A minibinder against a Nonomuraea transglycosylase SLT domain-containing protein

The binder covered two neighbouring surfaces of its target, a transglycosylase SLT domain-containing protein from Nonomuraea. One was an extended strand with exposed backbone, and the other a helical face where leucine and valine lay among charged side chains. None of the binders here was made or assayed; their structures and binding effects are all predictions.

Target sequence: MNSKRTLHSTIVTLAALTAALGGMEVAATAETEGADDAPMVVRTWRTSAEPRVPAHRPRSTSKRFALDQVVRRSWGLREFHCLDNLWTRESGWNHRAVNRSSGAYGIPQALPGGKMRGAGKDWRHNPRTQIRWGLSYIKGRYGKPCGAWGHFRSHNWY

Starting binder, 85 residues: SDEPDVMIIPVGNKIFMLVFWMDGSILEIVIEVNEKGEALEVTAQLLNLKTGEFKEIDDDSPDVKVSVTQTKDGDDVITRVRVRR

Backbone model:
């Protein structure tokens, strides 16, 4: 029997008396974890039973875009770590990287690079198109990034 | 600025919150929710991109403290996440 400690979520005071406590939802956090000098990140959001618009769309580096895409595929940070290892070795995340011997191109080192056109006609110069293609390739052939990384470690290619 | 960047991404029955620090650390908080948005489970993992160190975060972790609380407002669930290093 394995009992692994994880973070406790504090579940929930019902605000059945919302009218009497109308301001309480805004300031409901009466307690600050550790009232010390350390910087604290706080985020608050509302979730309903209805579908909702995504809260964030990053305009970010290739790595942050890739992490967003990994998460949206229901992959987690461990899978992203494997992806980072793999594409660091393949291209250093340089969307213009070229293997002079093979002609492999871009962040995922597609061979030939033109295969990435299926993800967008801007594949040659858009790292986001290359990332989408590379993740689709990984899913199709290896299931997940850690599968691709494991193959790379065994064979020096993926 | 000094403030970490934050991404919040709902995917199916999970809400991912990602926190990025300038030292290359990424914290992933995953909140699994029911159809009403109520938390069923909260997990957290920390990766340092510069060192490759990867670890699960729990209540005893010295690196970072994570607190998730929820309250209800009618049919809505209000989630508040606090992270301190």
């Amino acid at each position: 029997m394995n009992s692994k400690r994880t973070l406790h979520s504090t579940i929930v005071t019902l605000a059945a008396l919302t009218a009497a406590l109308g301001g309480m939802e805004v300031a409901a956090t009466a307690e600050t974890e550790g009232a010390d000098d350390a910087p604290m990140v706080v985020r608050t959001w509302r979730t309903s039973a209805e579908p909702r618009v995504p809260a964030h769309r990053p305009r970010s580096t290739s790595k942050r875009f890739a992490l967003d895409q990994v998460v949206r595929r229901s992959w987690g940070l461990r899978e992203f770590h494997c992806l980072d290892n793999l594409w660091t070795r393949e291209s250093g995340w340089n969307h213009r990287a070229v293997n002079r011997s093979s002609g492999a191109y871009g962040i995922p080192q597609a061979l030939p690079g033109g295969k990435m056109r299926g993800a967008g006609k801007d594949w040659r110069h858009n790292p986001r198109t290359q990332i989408r293609w590379g993740l689709s390739y990984i899913k199709g052939r290896y299931g997940k990034p850690c599968g691709a990384w494991g193959h790379f470690r065994s064979h020096n290619w993926y | 600025s000094d403030e970490p960047d934050v991404m919040i991404i709902p995917v199916g029955n999970k809400i991912f919150m990602l926190v990025f620090w300038m030292d290359g650390s990424i914290l992933e908080i995953v909140i699994e929710v029911n159809e009403k948005g109520e938390a069923l489970e909260v997990t957290a993992q920390l990766l340092n991109l510069k060192t490759g160190e990867f670890k699960e975060i729990d209540d005893d972790s010295p690196d970072v403290k994570v607190s998730v609380t929820q309250t209800k407002d009618g049919d809505d669930v209000i989630t508040r996440v606090r992270v301190r290093r």

In the starting model, the binder's seventh strand paired with the target from Val41 to Thr47, and its sixth strand ran along the target's N-terminal segment. Side chains from its first five strands covered the helical face, from target Arg64 to His81, while some from the first three also reached target Arg43 or Trp45. Each mutant was built on the working design, the best binder up to that point, and compared with it.

Mutant 1. Leu47→Asp gave a large predicted loss. In the binder's fourth strand, leucine had rested against target Leu77 and His81, whereas aspartate only grazed Leu77. The binder shifted, picking up some contacts but losing those of its Val11, Met17 and Phe20 with target Val71, Trp45 and Arg64, respectively. A short, charged side chain was probably a poor cover for this hydrophobic patch, and the swap was discarded.

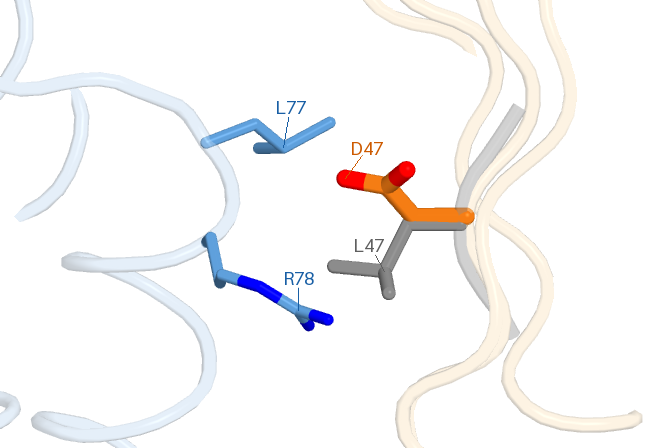
Leu47→Asp near target Leu77 and Arg78, with the old binder laid onto the new pose, the old side chain in gray, the new one in orange and target residues in blue. In every panel, a dashed line is a polar contact in that particular model; the text goes by what most predictions agree on, which may be fewer bonds.

Mutant 2. Phe54→Tyr left predicted binding about the same. This fifth-strand ring had touched target Leu77 and Arg78, and with the added hydroxyl it kept only Arg78. The binder moved, bringing its Ile26 and Leu49 against target Phe80 but breaking the hydrogen bond from its Glu28 to the Leu77 backbone. These changes may have offset one another, and phenylalanine stayed.

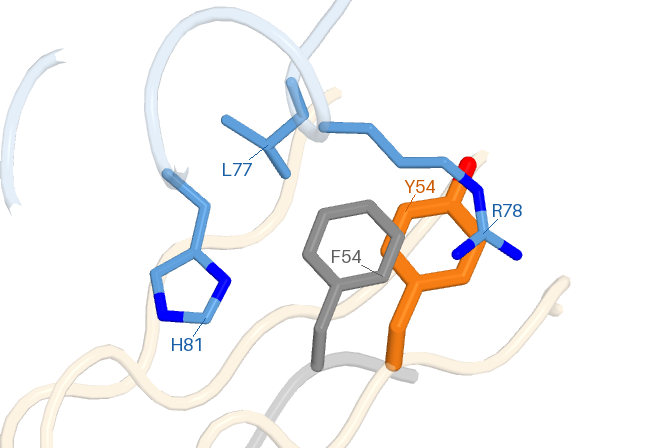
Phe54→Tyr beside target Leu77, Arg78 and His81.

Mutant 3. Gly37→Ile/Arg80→Glu brought neither a predicted gain nor a loss. The binder's loop glycine had brushed target Thr47, and isoleucine found no lasting partner. In the seventh strand, glutamate lay against target Val42 just as arginine had, suggesting a contact that used the side chain's carbons more than its charge. Binder Val68 and Gln70 lost their backbone bonds to target Thr10 at no apparent net cost. Neither swap was kept.

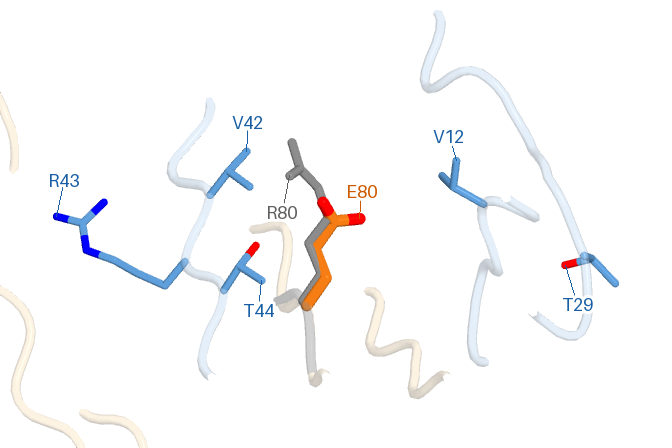
Arg80→Glu with target Val42, Arg43 and Thr44 among the surrounding residues.

Mutant 4. With Asp58→Glu, predicted binding was essentially unchanged. Aspartate in this binder loop had leaned on target Arg5, but the longer glutamate made no persistent contact. The backbone bonds to target Thr10 disappeared again, which suggested that this grip on the N-terminal segment contributed little. Aspartate was retained.

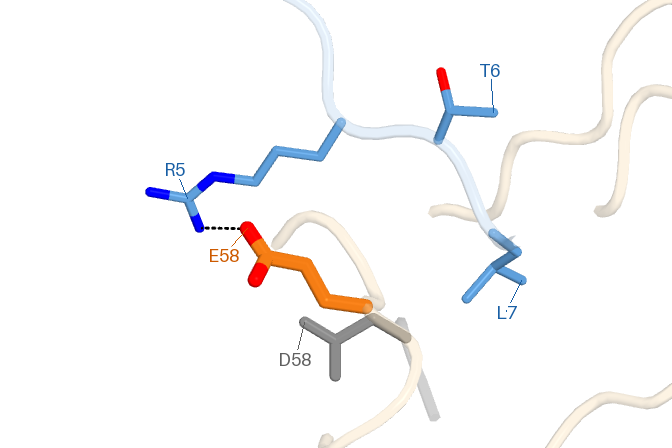
Asp58→Glu near target Arg5, Thr6 and Leu7.

Mutant 5. Thr69→Glu made no appreciable difference to predicted binding. Threonine in the binder's sixth strand had only skimmed target Thr10, and glutamate did no more with target His8. The position seemed too peripheral for the new charge to matter, and the swap was not adopted.

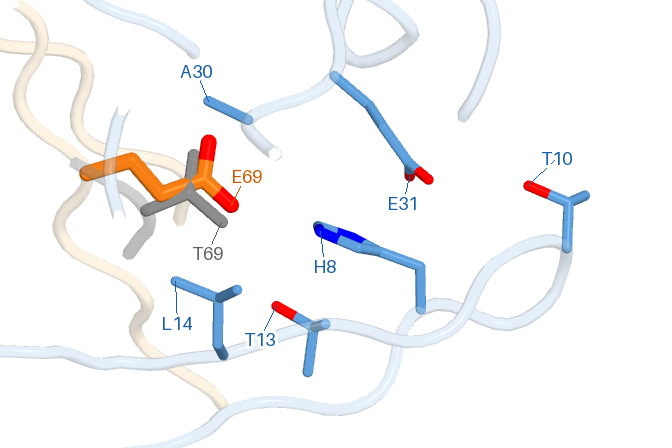
Thr69→Glu near target His8 and Thr10.

Mutant 6. Ile8→Met/Phe16→Trp was predicted to bind more tightly. In the binder's second strand, phenylalanine had reached only target Val71, while tryptophan extended to Ser74, Trp75 and Gly76 in the loop after that helix. In the first strand, methionine kept isoleucine's contact with target Trp45 but gave up Arg43. Binder Met17 also left Trp45, and binder Glu28 left Gly76. The larger ring's wider coverage was a plausible source of the gain, though neither swap was tried alone. Both entered the working design.

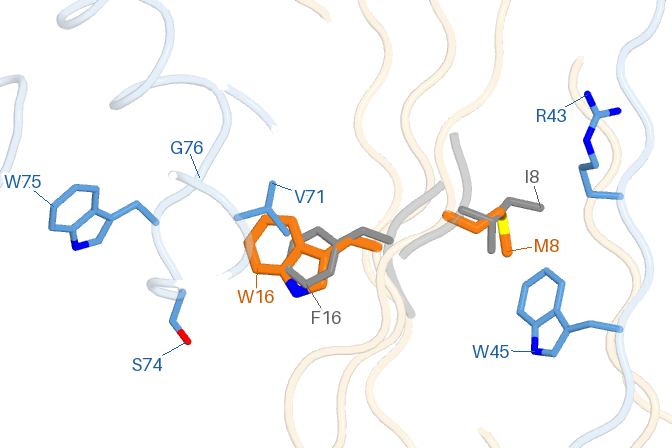
Ile8→Met/Phe16→Trp with target Arg43, Trp45, Val71, Ser74, Trp75 and Gly76.

Mutant 7. Pro10→Arg produced a predicted gain. Proline in the binder's first strand had touched target Val53, and arginine reached Pro51 of the same loop as well. As the binder repositioned, its Met8 met Val53 and its Thr79 formed a hydrogen bond with target Thr47, while its Ile78 left target Arg46. No salt bridge appeared, so the benefit probably came from arginine's reach or from removing a proline, which fits poorly in most strands. This mutant became the working design.

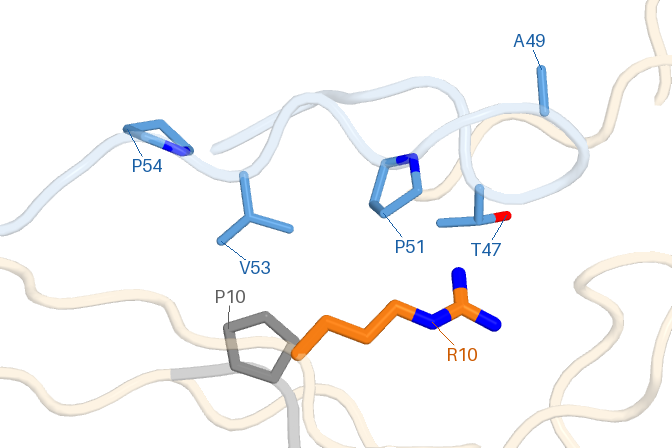
Pro10→Arg beside target Pro51, Val53 and Pro54.

Mutant 8. Thr69→Glu/Asp73→Glu was predicted to bind about as well as the working design. Binder position 69 again made only a glancing contact. Further along the sixth strand, aspartate had formed a salt bridge with target Arg46, which glutamate failed to hold. New contacts, from binder Ile78 to Arg46 and from binder Arg10 to the target Thr47 backbone, may have compensated. Both swaps were set aside.

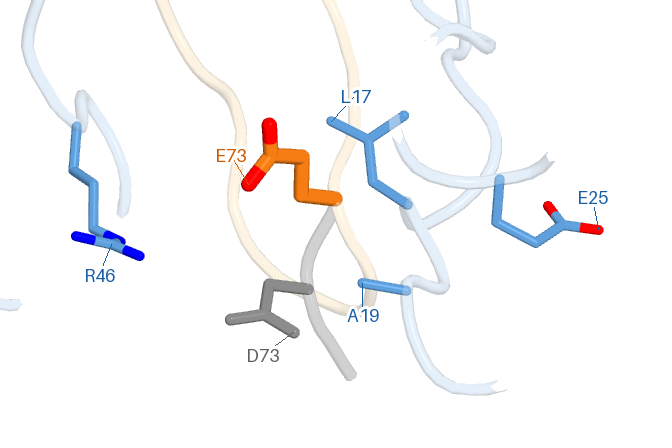
Asp73→Glu with target Leu17, Ala19, Glu25 and Arg46.

Mutant 9. For Asp73→Glu/Val77→Ile, the prediction showed no real change in binding. This time binder Glu73 preserved the bridge to target Arg46; since the outcome was similar with and without it, the bridge did not appear decisive. In the seventh strand, isoleucine kept valine's backbone pairing with target Thr47 but lost its contacts with Ser48. The working design remained as it was.

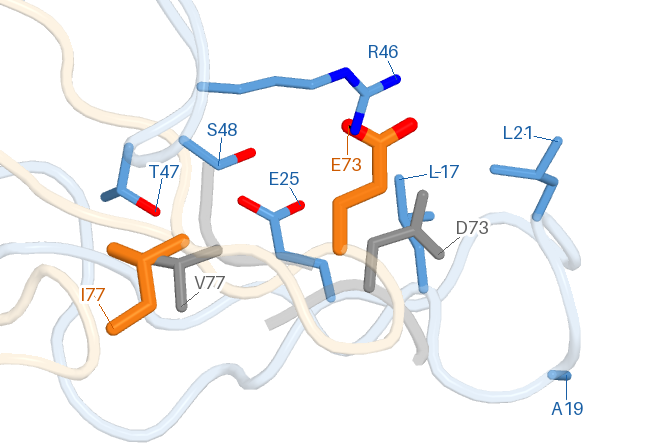
Asp73→Glu/Val77→Ile near target Arg46, Thr47 and Ser48.

Mutant 10. Ile15→Val/Gln45→Ser was neutral for predicted binding. Shortening the binder's second-strand isoleucine removed a contact with target Thr47 but preserved the one with target Trp45, so a smaller branched side chain apparently sufficed. The fourth-strand glutamine had hardly reached target Leu77 and Arg78, and serine merely brushed Leu77. Neither swap was carried forward.

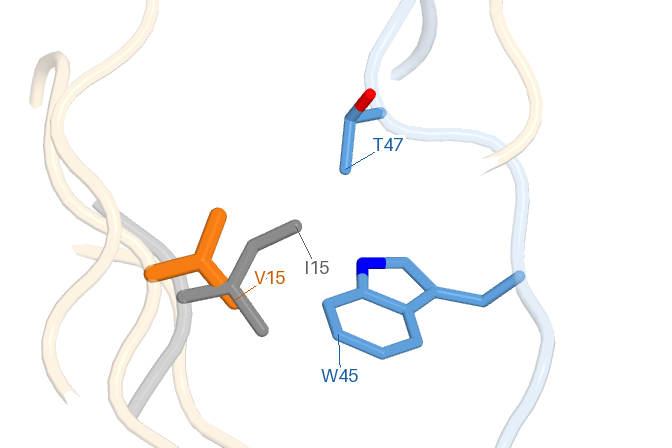
Ile15→Val beside target Trp45 and Thr47.

Mutant 11. Asp5→Trp was predicted to bind more weakly. Aspartate in the binder's first strand had formed salt bridges with target Arg59 and Arg64, whereas tryptophan simply lay against Arg64. Binder Ile9 also lost contact with target Asp68, and binder Met8 moved from target Val53 to Pro51. The ring probably could not make up for the loss of polar bonding at this arginine-rich site, and the swap was rejected.

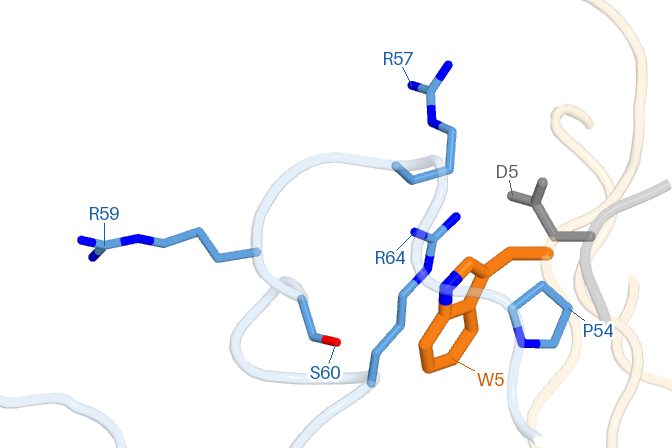
Asp5→Trp among target Arg57, Arg59, Ser60 and Arg64.

Mutant 12. Met8→His/Ile26→Ala resulted in a large predicted loss. Binder Met8 had by then spanned target Arg43, Trp45 and Val53, but histidine held only Trp45. In the third strand, isoleucine had covered target Leu67 and Leu77, while alanine scarcely reached Leu77. The binder shifted and, despite some new contacts, its Phe20, Phe54 and Thr79 came away from target Arg64, Leu77 and Trp45, respectively. Reduced hydrophobic coverage at either site could have been responsible, and the pair was dropped.

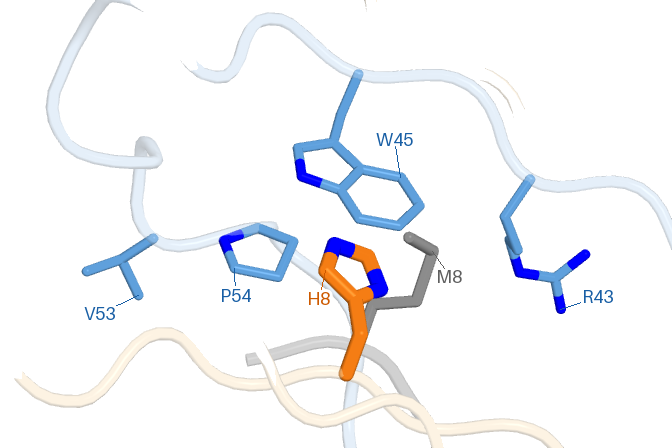
Met8→His with target Arg43, Trp45, Val53 and Pro54.

Mutant 13. Predicted binding held steady with Val77→Thr. Like isoleucine at this binder position, threonine maintained the backbone pairing with target Thr47 and lost the contacts with Ser48. All three residues are beta-branched and suit a strand, which may have mattered more than polarity. Valine was kept.

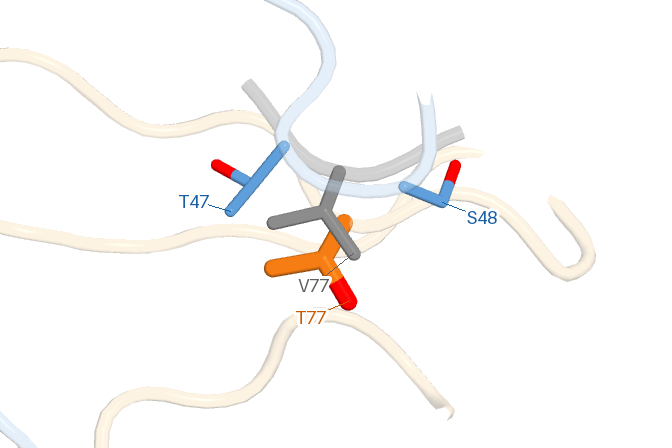
Val77→Thr beside target Thr47 and Ser48.

Mutant 14. Met17→Ile/Leu46→Phe had little effect on predicted binding. The binder's second-strand methionine had touched target Arg43, and isoleucine touched target Trp45 instead, apparently an even trade. At position 46 in the fourth strand, phenylalanine made no more than leucine's slight contact with target Leu77, so the extra bulk covered little new surface. The swaps were not retained.

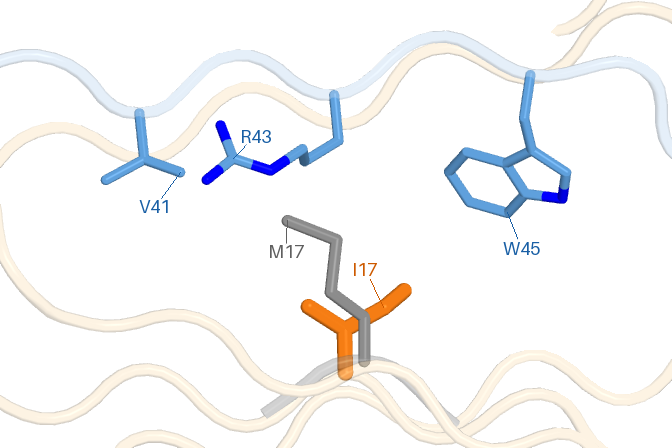
Met17→Ile near target Val41, Arg43 and Trp45.

Mutant 15. Asp5→Tyr/Lys72→Gln came out level with the working design in predicted binding. Tyrosine gave up the salt bridges to target Arg59 and Arg64, but it hydrogen-bonded to Arg57 and Ser60 and lay against Arg57 and Arg64. Those polar bonds may explain why it fared better than tryptophan, although the accompanying swap blurred the comparison. In the binder's sixth strand, glutamine lacked lysine's backbone bond to target Leu17 and only grazed Ala15 and Thr18. Neither swap was adopted.

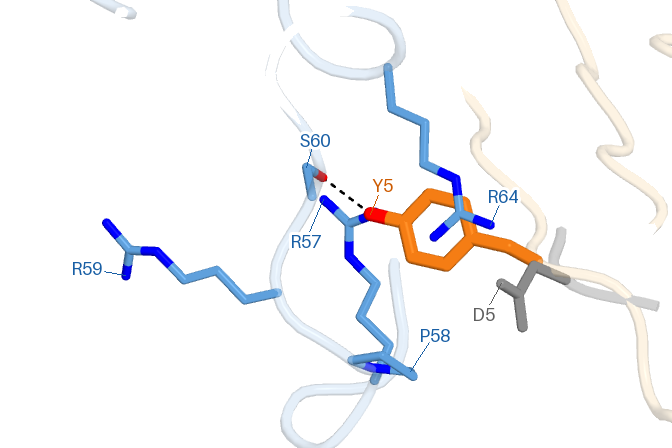
Asp5→Tyr among target Arg57, Pro58, Arg59, Ser60 and Arg64.

The best design overall was mutant 7, carrying Ile8→Met/Pro10→Arg/Phe16→Trp. It showed a large predicted gain over the starting binder, and its interface was modelled with confidence.

Final binder: SDEPDVMMIRVGNKIWMLVFWMDGSILEIVIEVNEKGEALEVTAQLLNLKTGEFKEIDDDSPDVKVSVTQTKDGDDVITRVRVRR

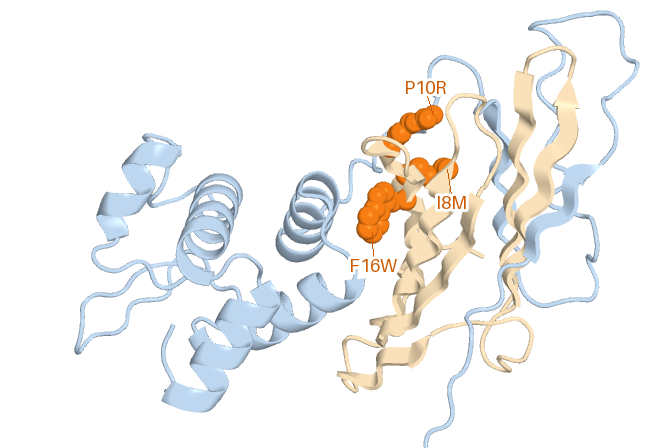
The whole final complex, with the target in pale blue, the binder in pale orange and the side chains that differ from the start as orange spheres.

On the target's helical face, the predictions favored broad hydrophobic coverage: binder Leu47 against Leu77 and His81, Ile26 across Leu67 and Leu77, and Trp16 reaching from Val71 to Trp75 and Gly76. Toward target Trp45, Pro51 and Val53, they favored long, flexible side chains, namely binder Met8 and Arg10. Support for Met8, Trp16 and Ile26 came only from paired swaps. Near target Arg59 and Arg64, binder position 5 appeared to need polar bonding, from aspartate or possibly tyrosine.

The binder's Val77, Thr79, Val81 and Val83 paired with the target strand through their backbones, and position 77 accepted each beta-branched residue tried. Swaps along the target's N-terminal segment or opposite its Arg46 offered no predicted gain. The changes to avoid, by these predictions, were aspartate in place of binder Leu47, tryptophan in place of Asp5, and the combination of a polar ring at position 8 with a small side chain at position 26.